Reshaping a minibinder for a Thermogutta DUF2019 protein

The starting design is a 64-residue minibinder with three helices, set against a DUF2019 domain-containing protein from Thermogutta sp. All structures and outcomes here are computed predictions, untested by experiment.

Target sequence: MEINDLEKLVQDYRTAALQTGLWNDAENANQAHDRLHKLYKILRTTPEGQEAISRLMADSDPYVRLWAASHSLFWKPDDARKVLEQIAACGGLLGFDAEMVLKEFDAGRLTFDY

Starting design: GISEEKKEKIKEIVREQMKNAKIALFDEKYIEEAIERVYEEVVAVAENMTLEEAKEYTKKVIRQ

Backbone model:
Amino acid sequence: MEINDLEKLVQDYRTAALQTGLWNDAENANQAHDRLHKLYKILRTTPEGQEAISRLMADSDPYVRLWAASHSLFWKPDDARKVLEQIAACGGLLGFDAEMVLKEFDAGRLTFDY
Amino acid sequence: GISEEKKEKIKEIVREQMKNAKIALFDEKYIEEAIERVYEEVVAVAENMTLEEAKEYTKKVIRQ
Repeated sequence: MEINDLEKLVQDYRTAALQTGLWNDAENANQAHDRLHKLYKILRTTPEGQEAISRLMADSDPYVRLWAASHSLFWKPDDARKVLEQIAACGGLLGFDAEMVLKEFDAGRLTFDY
Repeated sequence: GISEEKKEKIKEIVREQMKNAKIALFDEKYIEEAIERVYEEVVAVAENMTLEEAKEYTKKVIRQ
């Protein structure tokens, strides 16, 4: 994957992840989920794409961190778990999401193969 | 302590604000548990809030 293509995909991934947290329009949030999933499916196929997602675990936006950590559980589980635990500790609905991601991962039920 | 009437009104506020909620990773699977957790978080701090203050605080809990 060319570096310019990778940078565009990662920026699009970040934008889609951020947009899943915008609650003012459910149709737009559903479209953002679909775009994010498509971009994740592309990025996960190479070590460079996986690392690019994993770097977003340090993003300033909490929804970006949530998705990046949730996806990174499958190739950087120790780092991803720490991030999800930090998000869960902040509480609120976002913290509940992170708690459920960890619950489903620990039970062997978490998957992004759809 | 918070009256049962106020708790019930807070639960109505939470359900209304979450009726179209999209839990980022777990759509309908955990929605009722999510509603209960948001309700519990609001009630824990709502003793000295008006219902309008609780309504605004609920928005923050949901958007955090």

The loop after the binder's first helix lies across the target. Its L25 and F26 rest on a hydrophobic patch that includes target W67, M100 and V101, while the backbone of its A24 hydrogen-bonds to target D97. The second helix covers target F96 and forms salt bridges with target E99 and E104. The third makes a backbone hydrogen bond to target L93.

Q: Binder loop residue L25 nestles against target L66, W67, V101 and F112. Would L25E make the design bind any differently?

A: Yes, it is predicted to bind more weakly, so the start remains the working design. The glutamate hydrogen-bonds to target H33 and Y114, but leaves target L66 and V101, and binder A24 loses its bond to target D97. A charge probably suits this greasy patch poorly.

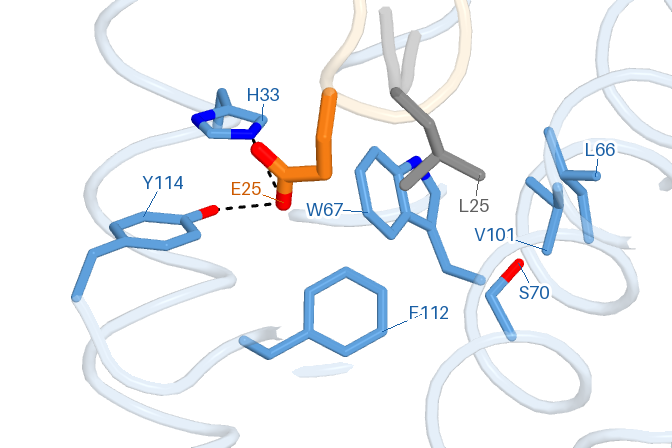
L25E, with the old side chain in gray, the new in orange, and target residues including H33, W67 and Y114 in blue. Each close-up shows one of several predicted models, with close polar atoms joined by dashes; the text goes by what most predictions agree on, which may be fewer bonds.

Q: Binder A34, in the second helix, rests on target F96. What is the binding outcome of A34G?

A: A predicted improvement, and this becomes the working design. The glycine only grazes target L93 and F96. Removing the methyl group may let the helix settle more comfortably over them.

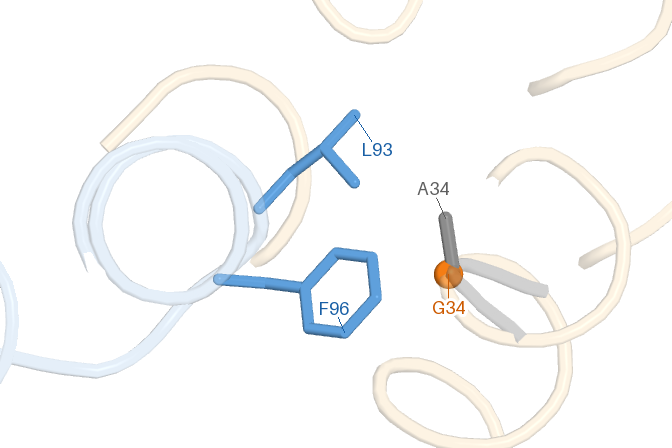
A34G beside target L93 and F96.

Q: In the second helix, binder K29 forms a salt bridge with target E104, close to the like charge of target R109. Does K29N tend to improve or spoil binding?

A: It spoils predicted binding badly, and the binder can no longer be placed with confidence. Losing the salt bridge probably costs more than easing the repulsion gains.

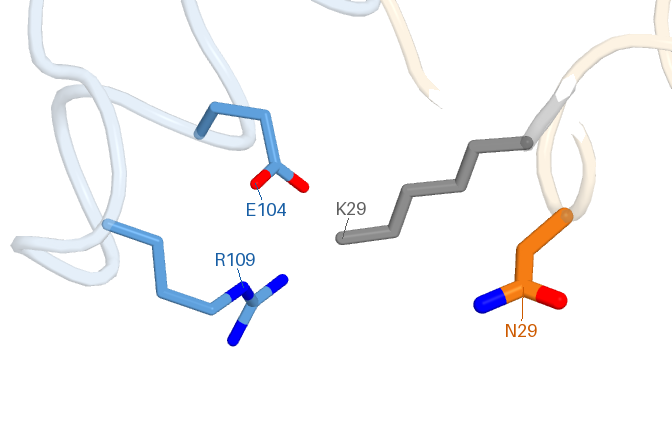
K29N near target E104 and R109.

Q: Binder A24 touches target W67 and D97, binder F26 covers target M100, V101, E104 and L110, and binder E41, in the second helix, hydrogen-bonds to the backbone of target G92. Up, down or flat: how does A24L+F26Q+E41D affect binding?

A: Down, in the prediction. The new leucine reaches into the hydrophobic patch and seems to displace binder L25. The glutamine finds no lasting partner, the aspartate hardly reaches target G92, and binder K29 loses its salt bridge. Any of these could contribute.

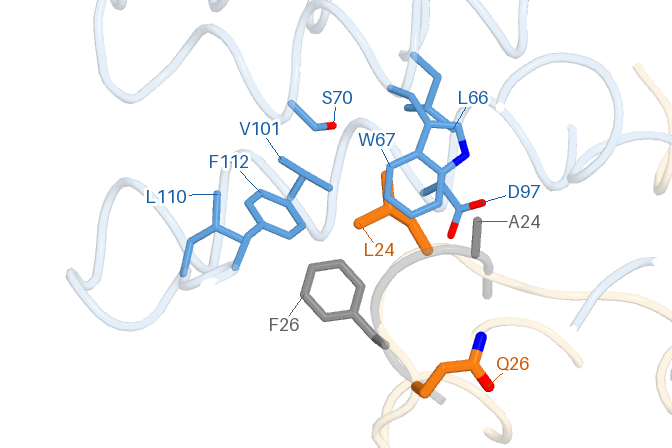
A24L and F26Q among target W67, D97, V101 and L110.

Q: The binder's terminal Q64 brushes target P62, C90, G91, G92 and L94. Would Q64W bind any differently from the working design?

A: Yes, far more weakly, as modelled. The tryptophan leans on target L94, while binder I23 comes off target F96 and D97. Bulk at this edge may lever the loop out of place.

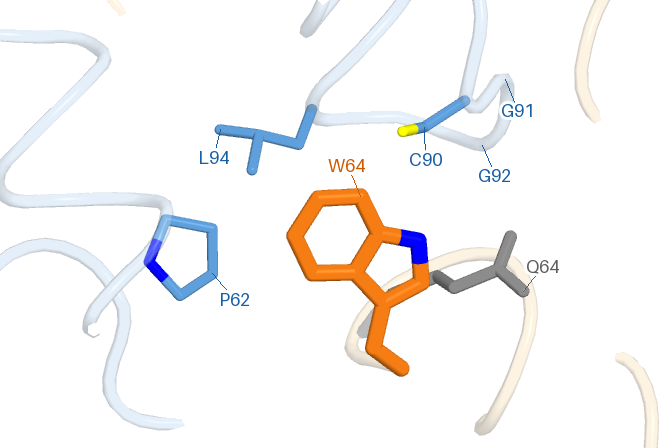
Q64W near target P62, C90 and L94.

Q: In the loop, binder I23 contacts target L93, F96 and D97, and binder L25 now touches target W67, V101 and F112. What does I23L+L25I do to binding?

A: The prediction improves, and both mutations are kept. Binder L23 has the same partners, I25 adds target L66, and binder A24 gains target Y63, though binder R63 loses a hydrogen bond to target G21. The altered branching probably fits better, but neither mutation can be credited alone.

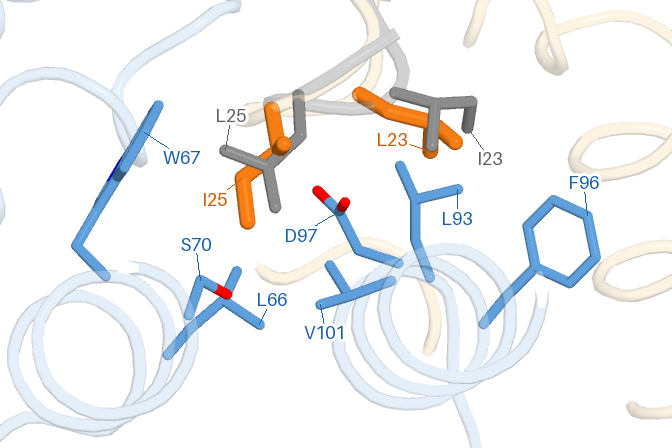
I23L and L25I against target L66, W67, F96 and D97.

Q: Binder F26 still covers target M100, V101, E104 and L110. In the third helix, binder R63 pairs with target D61 and lies against target Y63. Does F26Q+R63K help or hurt?

A: It seems to do neither in the prediction, so the working design stays. The glutamate hydrogen-bonds to target H33, and binder N20 to target W23, while the lysine drops the salt bridge and some loop packing goes. Gains and losses may cancel.

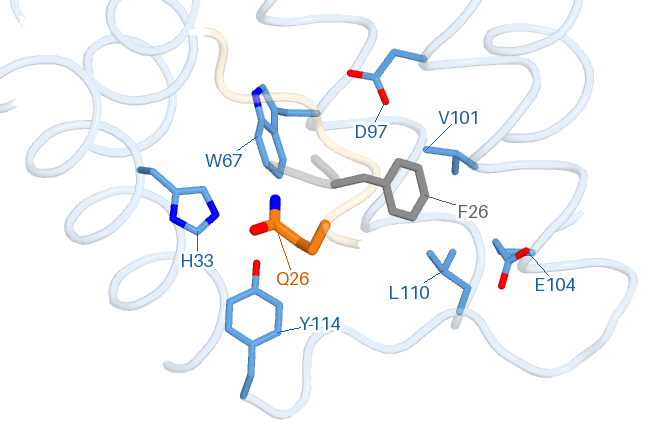
F26Q with target H33, V101, L110 and Y114.

Q: Binder N20, in the first helix, skims target W23, and binder V61, in the third, shares a backbone hydrogen bond with target L93. Is binding up, down or flat with N20I+V61F?

A: Predicted binding is sharply down. The isoleucine adds little, and the phenylalanine presses on target G92. The bond to target L93 disappears, as does the one from binder E41 to target G92. Crowding by the ring is plausible, though it is not tested alone.

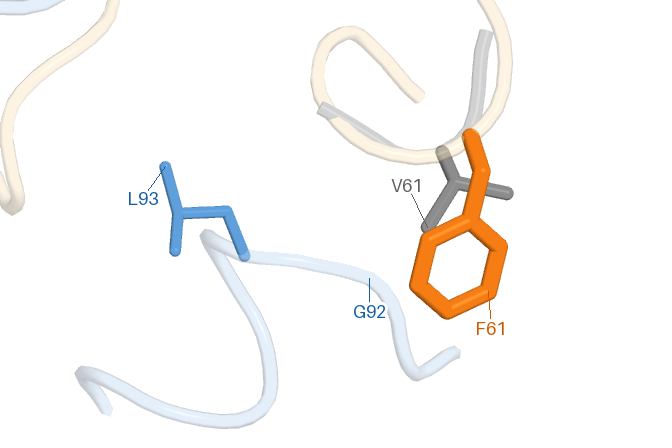
V61F beside target G92 and L93.

Q: Binder I25 sits against target L66, W67, V101 and F112, while binder G34 lightly meets target L93 and F96. Would I25L+G34N change binding?

A: Yes, it is expected to be far weaker, and no reliable complex emerges. Earlier designs accommodate leucine at binder position 25, so suspicion falls on asparagine crowding a spot where glycine outperforms even alanine.

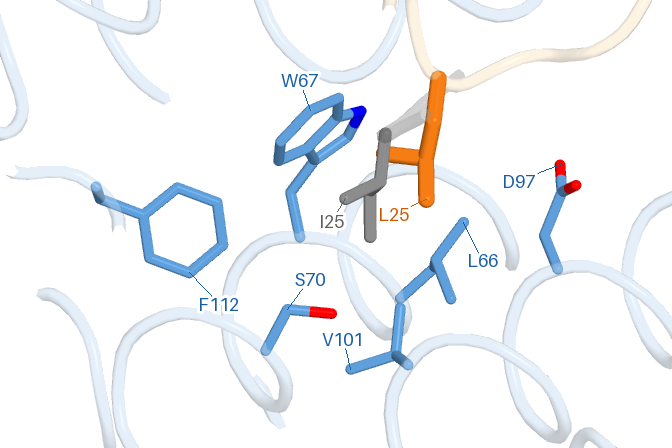
I25L among target L66, W67, V101 and F112.

Q: On the second helix, binder Y30 contacts target F96 and M100 and hydrogen-bonds to target E104, while binder E33 lies along target F96. What is the outcome of Y30F+E33V?

A: A large reduction in predicted binding, with no trustworthy placement. Phenylalanine lacks the bonding hydroxyl, and valine is a poor helix former. Either could be responsible.

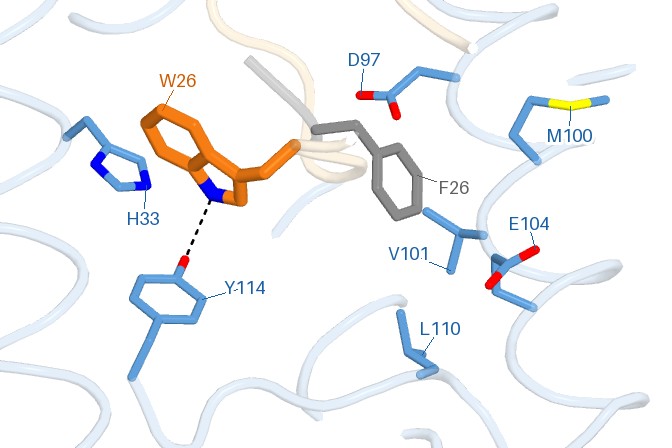
Y30F and E33V near target F96, M100 and E104.

Q: Binder N20 has only glancing contact with target W23, whereas binder F26 is seated on target M100, V101, E104 and L110. Does N20V+F26W tend to improve or spoil binding?

A: It spoils modelled binding severely. The valine gains packing against target W23 and A26, but the tryptophan holds no steady contact, and binder I25 loses target F112. The larger ring may not fit where phenylalanine does.

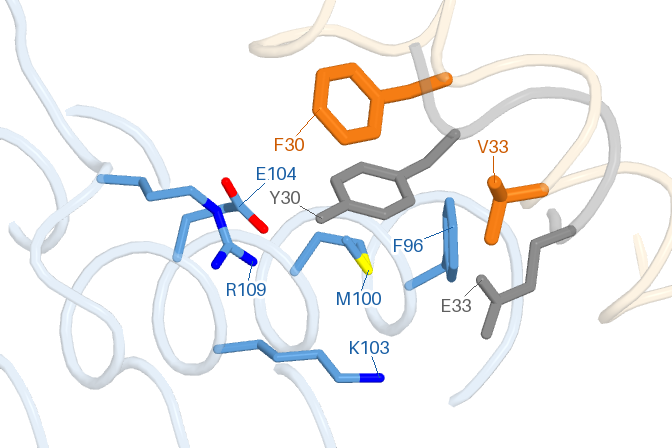
F26W with target M100, V101, E104 and L110.

Q: Binder Q17, in the first helix, grazes target W23, binder I25 occupies the hydrophobic patch, and binder Y30 bonds to target E104. Up, down or flat for Q17E+I25P+Y30H?

A: Far down, as computed, with the binder's position uncertain. Proline may distort the loop and histidine may fall short of target E104, but the effects cannot be separated.

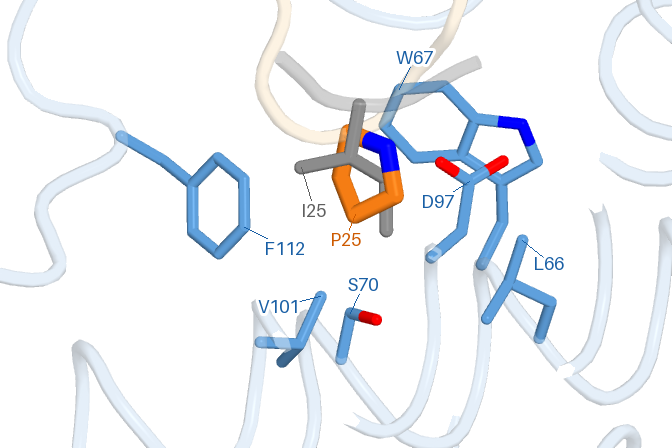
I25P amid target W67, D97, V101 and F112.

Q: Binder I31, in the second helix, has no consistent contact with the target. Would I31G make any difference?

A: Yes, it is predicted to bind more strongly, and the mutation is carried forward. The glycine makes no steady contact either, but the backbone of binder F26 gains a hydrogen bond to target D97, while binder I25 loses target F112. The benefit is probably indirect, through a shift of the loop.

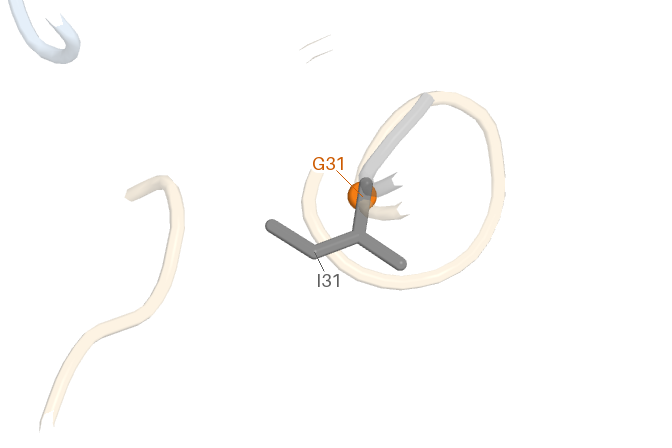
I31G, with no target residue close enough to draw.

Q: Binder I2, near the start of the chain, also lacks a regular target partner. What is the binding outcome of I2V?

A: A steep predicted reduction, leaving no dependable arrangement of the two proteins. The contacts do not explain it.

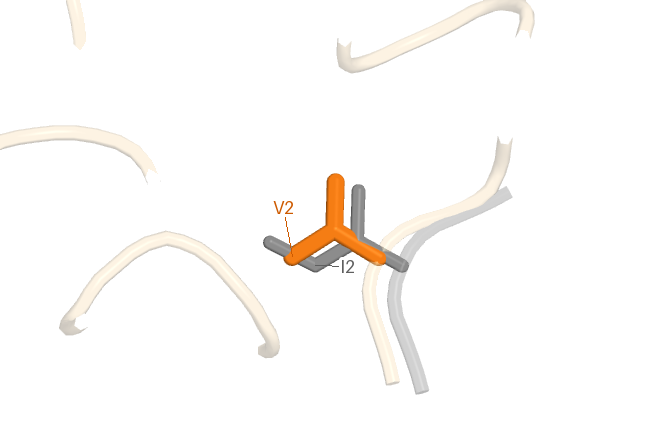
I2V laid onto the earlier design's pose, with no target residue near enough to show.

Q: Binder E28 sits in the second helix without steadily engaging the target. Does E28G improve or spoil binding?

A: It greatly spoils predicted binding. The glycine does not engage the target either, so contacts offer no answer. Extra flexibility at this spot might unsettle the nearby loop.

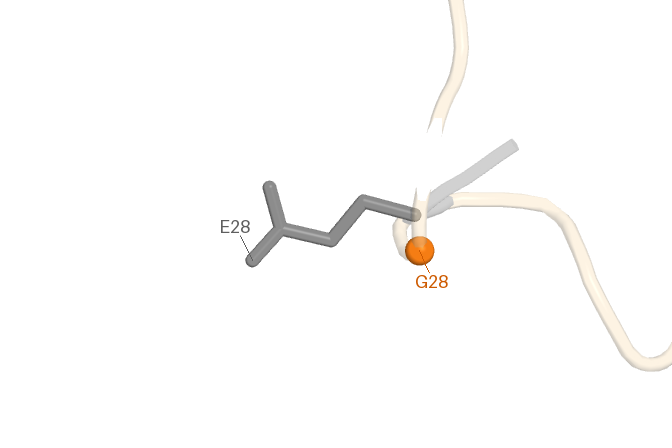
E28G, with no target residue within drawing range.

Q: Binder I25 now touches target L66, W67, D97 and V101, and its backbone hydrogen-bonds to that aspartate. Does I25P alone send binding up, down or leave it flat?

A: Well down, a large predicted loss. Proline touches target W67, V101 and F112, but has no backbone NH to offer target D97. Binder F26 loses its bond there too, and binder A24 leaves target Y63. The loop's backbone apparently matters alongside its side chains.

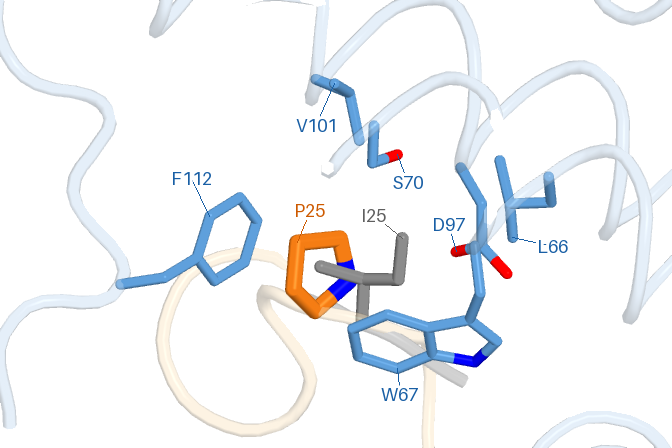
I25P beside target L66, W67, D97 and V101.

Q: Binder F26 lies on target M100, V101, E104 and L110, with its backbone bonded to target D97. Binder I2 and the third helix's Y57 have no stable target contacts. What comes of I2V+F26M+Y57R?

A: An improvement in predicted binding, and all three enter the working design. Methionine keeps those contacts except target L110, binder I25 regains target F112, and the valine and arginine find no steady partners. A flexible methionine may help the loop settle, but it is not tested alone. I2V fares badly by itself, so context seems to matter.

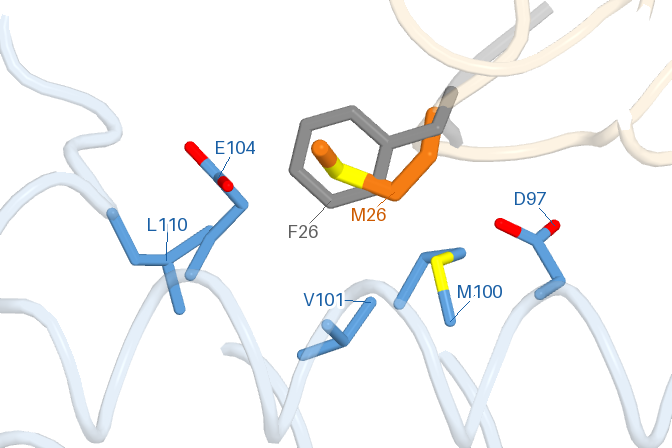
F26M against target D97, M100, V101 and E104.

Q: Binder loop residue A21 rests on target W23, binder A24 meets target Y63 and D97, and binder E41 bonds to target G92. Would A21I+A24E+E41I alter binding?

A: Yes, it is predicted to be far weaker, with no convincing docked structure. Added bulk by target W23, a negative charge by target D97 and a lost bond to target G92 are all possible causes.

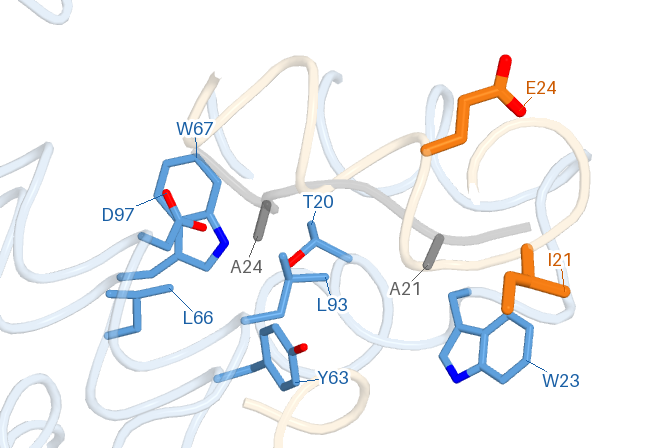
A21I and A24E laid onto the earlier design's pose, near target W23, Y63 and D97.

Q: Binder E41 hydrogen-bonds to the backbone of target G92. Does E41L by itself tend to improve or spoil binding?

A: It spoils computed binding badly, and the binder's placement becomes unreliable. A leucine side chain cannot make that bond, which suggests the glutamate anchors this edge of the interface.

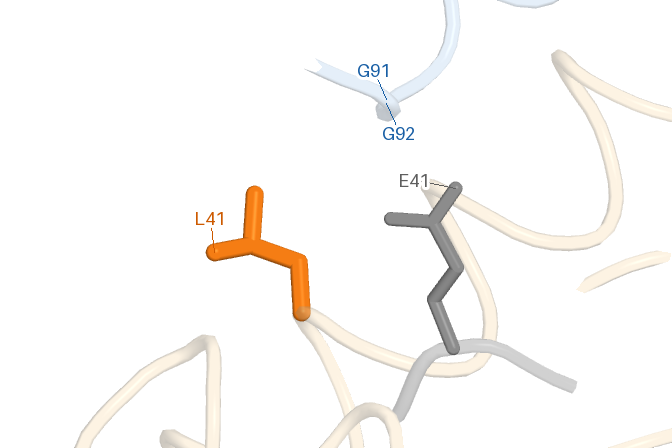
E41L laid onto the earlier design's pose, beside target G91 and G92.

The best design overall is I2V+I23L+L25I+F26M+I31G+A34G+Y57R. It has a confidently modelled interface and is predicted to bind far better than the start.

Final design: GVSEEKKEKIKEIVREQMKNAKLAIMDEKYGEEGIERVYEEVVAVAENMTLEEAKERTKKVIRQ

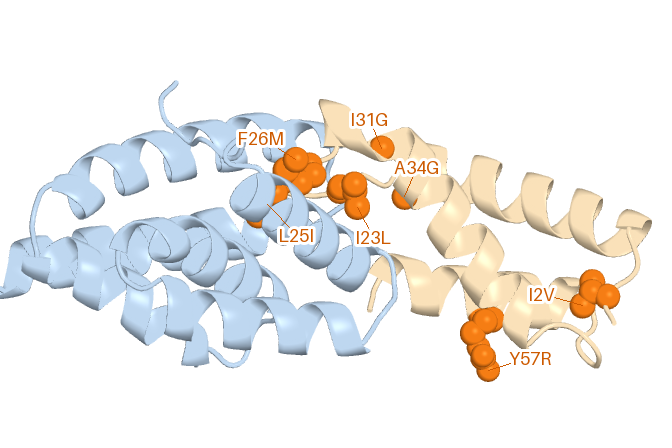
The whole final complex, with the target pale blue, the binder pale orange, and side chains that differ from the start as orange spheres.

Against this target, the predictions favor a binder loop that combines hydrophobic side chains with backbone hydrogen bonds from positions 24 to 26 to target D97. The best combination has alanine at 21 and 24, leucine at 23, isoleucine at 25 and methionine at 26, where phenylalanine also serves. Glutamate and proline at 25 are disfavored, and variants carrying a larger residue at 24 or tryptophan at 26 do worse, though those come with other mutations.

On the binder's second helix, the predictions favor glycine at 34, facing target L93 and F96, and at 31, where the effect seems indirect. This does not extend to glycine at 28. They also favor keeping the polar anchors: binder K29, and probably Y30, for target E104, and binder E41 for the backbone of target G92. Near that same target loop, bulky aromatics are best avoided at binder position 64, and possibly at 61.